# Recognizing a lysine-rich surface of SarZ with an antibody Fv

A protein surface crowded with lysines poses an awkward problem for a binder. The side chains are flexible and well solvated, and any contact with them has to repay the cost of holding them still and displacing water. The site considered here, on the HTH-type transcriptional regulator SarZ, mixed such lysines with acidic and nonpolar residues across helices, strands and loops.

Target sequence: MKELLYLKDRQLKDLIEKLFISYRETFADSKKILDKYSIGLAHQKVIHLLSMYEGISISNLLKKLKVTKQSLNRVLKDLIKLDIIFFKKDDQDTRVKHIFLNEKGKKIFNEIFEKQKKRIYNALLDSSSDEVINFDKVLKKIING

Starting Fv: VH: QVQLQESGPGLVKPSETLSLTCTVSGFSIDDDQWHWVRQAPGKGLEWLGVINAFEVTYYNTPFTSRLTISVDTSKNQFSLKLSSVTAADTAVYYCARLFDNSFDHWGQGTLVTVSS VL: EIVLTQSPDFQSVTPKEKVTITCRASQSVSFFLHWYQQKPDQSPKLLIKHVSKLESGIPSRFSGSGSGTDFTLTINSLEAEDAATYYCQQSEELPYTFGQGTKLEIK

The prefixes H: and L: mark the antibody's heavy and light chains, and residues without a prefix belong to SarZ. Numbering is sequential along each chain. Structures and binding changes alike were computed, not measured, and reflect a predictive model's assessment of each variant's interface. Each design introduced one mutation into the working design, the best up to that point, and was compared with it.

## CDR-L1 and CDR-H1

The first design, L:F32Y, was strongly disfavored by the calculation. In the starting Fv, L:Phe32 lay against Glu103, Lys104 and Lys107 on a target helix. Tyrosine added only a hydroxyl, yet the variant could not be placed reliably on SarZ. The tip of the ring may have had neither the room nor a partner for a polar group. Phenylalanine was retained.

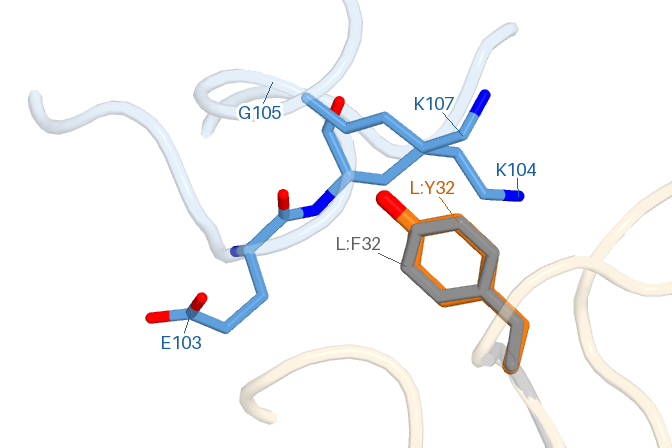
L:F32Y laid onto the earlier design's pose near Glu103, Lys104 and Lys107, with the old side chain gray, the new one orange and target residues blue. Each close-up shows one of several predicted models, with close polar atoms joined by dashes; the discussion ignores those that don't recur across predictions.

With H:D30N, predicted affinity decreased sharply. The aspartate had formed a salt bridge with Lys89 and a backbone hydrogen bond to Lys97, both on target strands. No dependable binding mode emerged for the asparagine variant. Because the amide preserved the approximate shape while removing the charge, the lost ion pair was the likeliest cause, and the aspartate stayed.

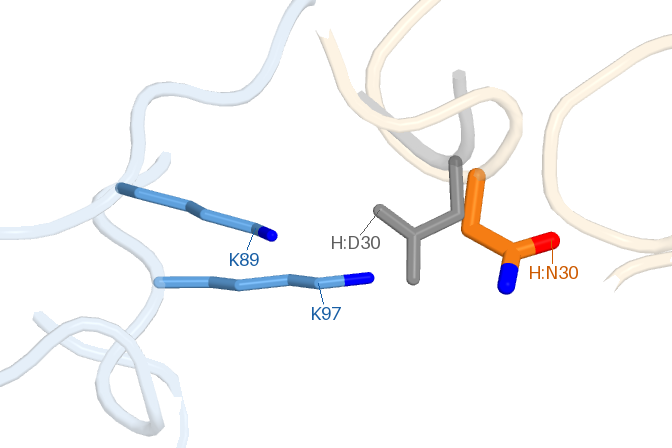
H:D30N beside the target's Lys89 and Lys97.

The H:Q33F design was expected to be a much weaker binder and was set aside. H:Gln33 had hydrogen-bonded to Asp83 in a target loop. A phenyl ring could not supply that bond and would have brought nonpolar bulk close to a carboxylate, although the modelled complex was too uncertain to show where the ring went.

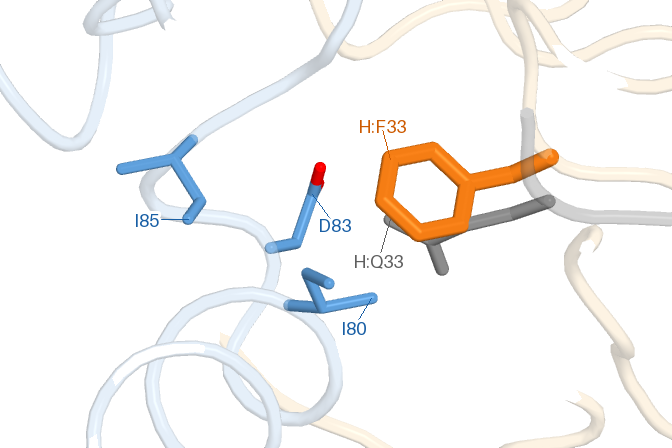
H:Q33F with Ile80, Asp83 and Ile85 of SarZ.

Predicted affinity increased with L:F31Y, which entered the working design. Phenylalanine had rested against Lys107. Tyrosine kept that contact, extended it to Glu103 and formed a hydrogen bond with the glutamate. A close approach between the like charges of H:Asp100 and Glu103 also disappeared, and either change may have contributed. The same added hydroxyl thus had opposite effects at adjacent positions, plausibly because at L:31 it could reach an acceptor.

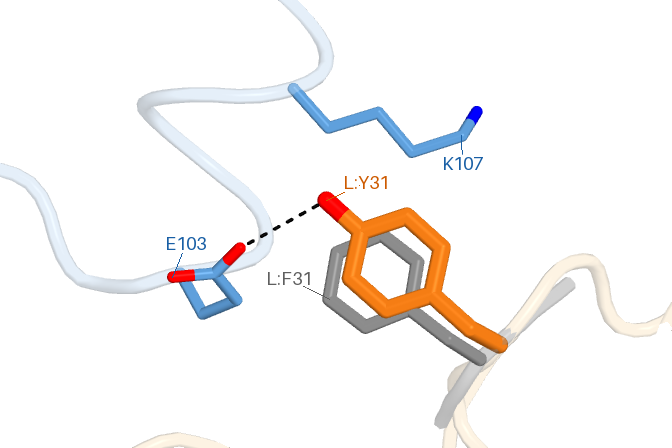
L:F31Y next to the target's Glu103 and Lys107.

## The light chain at Lys104 and Lys107

L:S91R was computed to be highly unfavorable and was not kept. This CDR-L3 serine had hydrogen-bonded to Lys104 through its backbone, which arginine could in principle also have done. The variant had no well-defined bound geometry, however, suggesting that a long, cationic side chain was hard to accommodate beside the lysine.

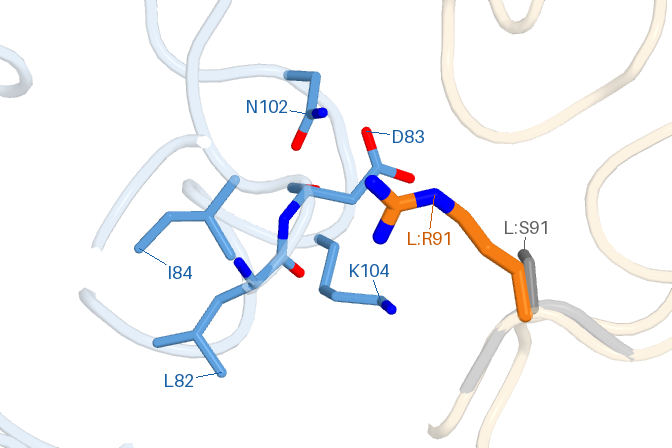
L:S91R superimposed on the earlier design's pose, with Asp83, Asn102 and Lys104 among the target residues drawn.

The CDR-L1 mutation L:S30D was expected to reduce affinity greatly. Serine had only grazed Lys107, whereas aspartate lay against it and formed a salt bridge. These contacts did not explain the result. Exposed ion pairs often repay little of their desolvation cost, but that was at most a partial account of so large a predicted loss. Serine remained.

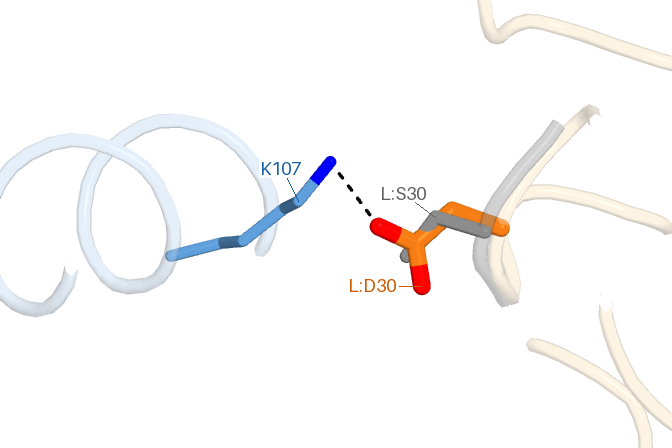
L:S30D and the target's Lys107.

## Around Ile80 and Lys104

The calculation favored H:A53P, and it joined L:F31Y in the working design. Alanine at this CDR-H2 position had touched Phe87. Proline reached both Phe87 and Ile80, spanning nonpolar side chains from a strand and a helix. Its extra methylene groups probably covered this patch more fully, and its ring may also have steadied the loop.

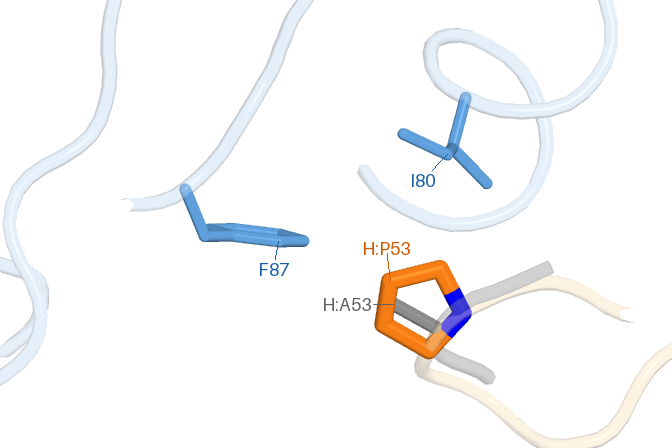
H:A53P with the target's Ile80 and Phe87.

For L:E92F, in CDR-L3, the decrease in predicted affinity was large. The glutamate's backbone had hydrogen-bonded to Lys104, and with phenylalanine the complex could no longer be modelled with confidence. A backbone bond alone did not account for this sensitivity. Negative charge near the lysines may have mattered, or the ring may have disturbed the loop. The mutation was dropped.

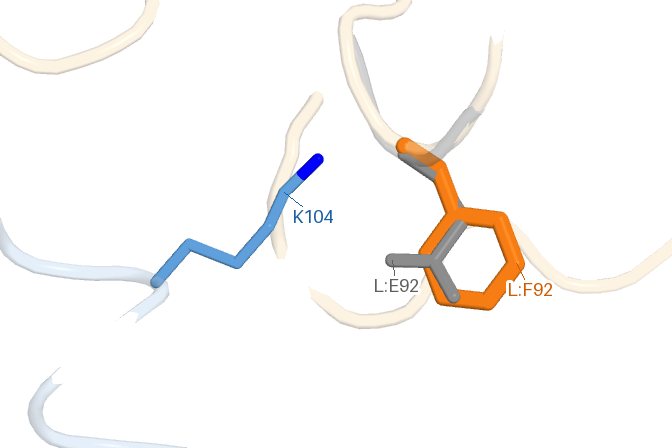
L:E92F laid onto the earlier design's pose beside Lys104.

H:V56D was expected to enhance affinity and was carried forward with the two earlier mutations. The CDR-H2 valine had made no consistent contact with SarZ, and aspartate only brushed Lys77, so direct contacts explained little. Longer-range attraction to the basic surface was one possibility, and better solvation of the loop was another.

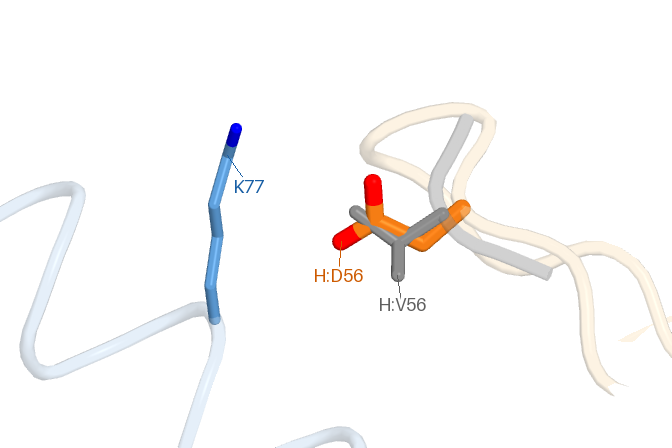
H:V56D near the target's Lys77.

The reversion H:P53A, now made in the presence of H:Asp56, was strongly disfavored by the calculation. It removed the ring that had lain against Ile80 and Phe87, and the Fv's placement became uncertain. Comparisons in both directions therefore supported proline, consistent with a role in packing or loop shape, and it stayed.

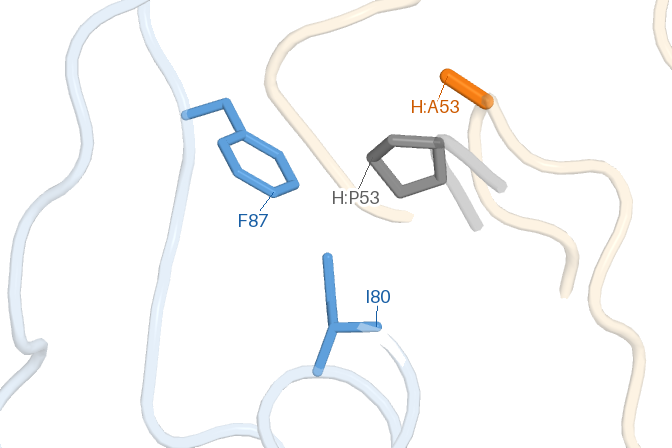
H:P53A overlaid on the earlier design's pose, with Ile80 and Phe87.

In CDR-H1, H:Q33L gave a design expected to be a far weaker binder, and it was discarded. By this stage the glutamine leaned on Ile80 as well as hydrogen-bonding to Asp83. Leucine made only glancing contact with either, and nearby H:Asp31 lost its packing against Phe87 and Lys88. Together with the phenylalanine result, this suggested that nonpolar surface could not stand in for an amide able to pair with Asp83.

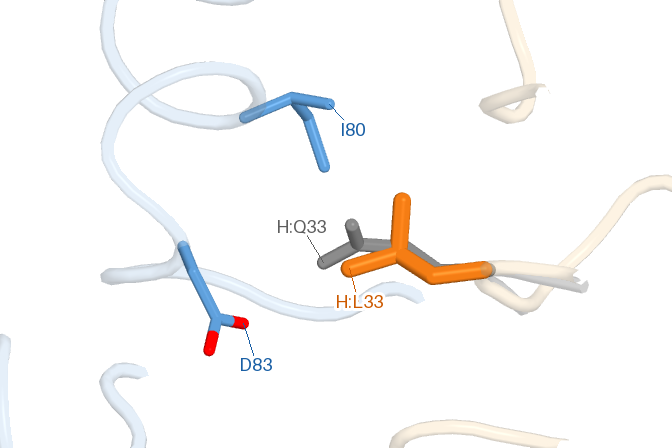
H:Q33L with Ile80 and Asp83 of SarZ.

## The light chain at Glu103 and Lys104

Predicted affinity was essentially unchanged by L:S91T, so the working design kept serine. Threonine preserved the backbone hydrogen bond to Lys104. The position apparently accepted a small, neutral side chain with an extra methyl group, though not the length or charge of arginine.

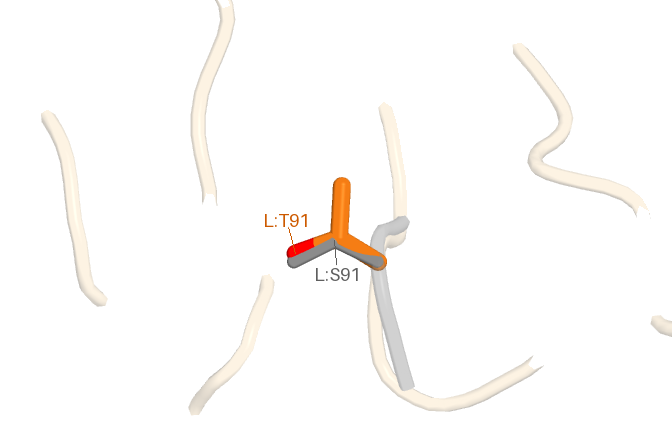
L:S91T, with no target residue close enough to be drawn.

L:K53H, in CDR-L2, was computed to be roughly neutral and was not adopted. Lysine had formed a salt bridge with Glu103, whereas histidine had no persistent contact with the target. That ion pair seemed to contribute little on balance, perhaps because Glu103 was also engaged by L:Tyr31, L:Phe32 and L:His50.

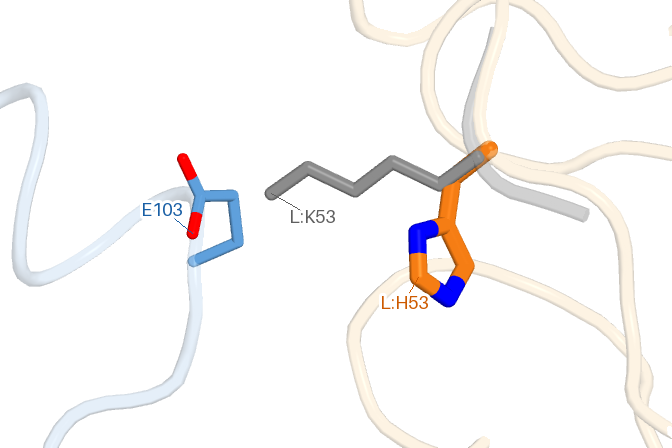
L:K53H and the target's Glu103.

## CDR-H2 along the Ile80 helix

H:N52H was expected to reduce affinity substantially. Histidine lay against Ile80, as asparagine had, but contacts disappeared elsewhere. H:Asp30 lost its backbone hydrogen bond to Lys97, H:Gln33 its packing with Ile80, and H:Phe54 its contact with Leu76. The larger ring appeared to shift the seating of both heavy-chain loops, and asparagine was kept.

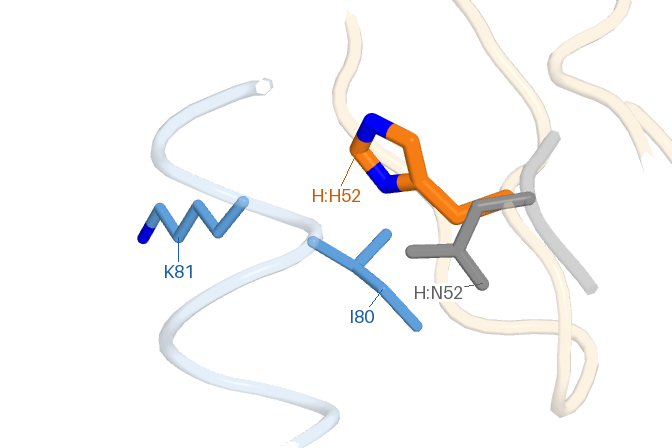
H:N52H beside the target's Ile80 and Lys81.

The calculation heavily disfavored H:F54Y, leaving the working design as it was. H:Phe54 had nestled among Asn73, Leu76, Lys77, Ile80 and Phe87. The tyrosine variant yielded no trustworthy bound structure. A reasonable inference was that its hydroxyl would have crowded this largely nonpolar site or been buried without a partner.

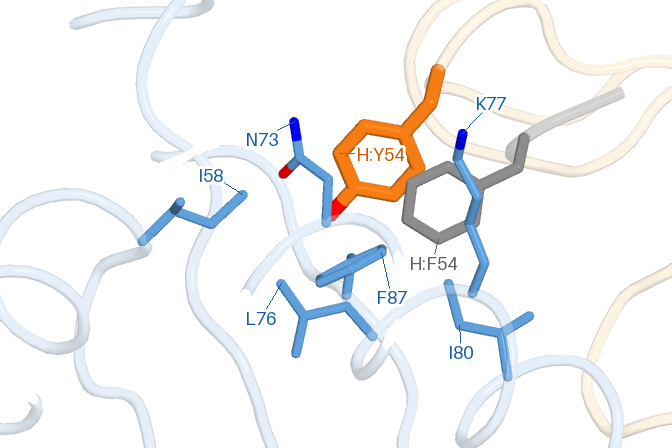
H:F54Y among Ile58, Asn73, Leu76, Lys77, Ile80 and Phe87 of SarZ.

## The interface as a whole

The best design of the series combined L:F31Y, H:A53P and H:V56D. It was expected to be a much stronger binder than the starting Fv, and its interface was modelled with confidence.

Final Fv: VH: QVQLQESGPGLVKPSETLSLTCTVSGFSIDDDQWHWVRQAPGKGLEWLGVINPFEDTYYNTPFTSRLTISVDTSKNQFSLKLSSVTAADTAVYYCARLFDNSFDHWGQGTLVTVSS VL: EIVLTQSPDFQSVTPKEKVTITCRASQSVSYFLHWYQQKPDQSPKLLIKHVSKLESGIPSRFSGSGSGTDFTLTINSLEAEDAATYYCQQSEELPYTFGQGTKLEIK

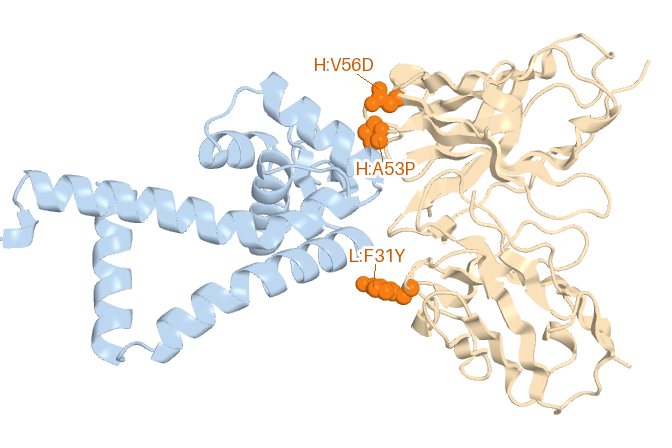
The whole final complex, with SarZ pale blue, the Fv pale orange and the side chains that differ from the start as orange spheres.

On the nonpolar patch formed by Leu76, Ile80 and Phe87, the predictions favored a close fit: phenylalanine at H:54, proline at H:53 and compact asparagine at H:52. Around it they favored specific polar partners, namely a carboxylate at H:30 for Lys89 and a glutamine amide at H:33 for Asp83, with aspartate preferred to valine at the peripheral H:56. Against the helix bearing Glu103, Lys104 and Lys107, the preferred aromatic pair was tyrosine at L:31 and phenylalanine at L:32, supported by serine or threonine at L:91 and glutamate at L:92. CDR-H3 added packing against Phe86 and hydrogen bonds to Asp83 and the backbone of Glu103 and Lys104, but its preferences were not tested.

The predictions argued against hydroxyls on the rings at H:54 and L:32, nonpolar replacements at H:33, loss of the charge at H:30, and bulkier residues such as histidine at H:52, arginine at L:91 and phenylalanine at L:92. Salt bridges alone were a poor guide, since one was gained in a strongly disfavored design and another was lost with little predicted effect. On this lysine-rich surface, the calculation favored charge and hydrogen bonding only at particular positions, arranged around well-fitted nonpolar contacts.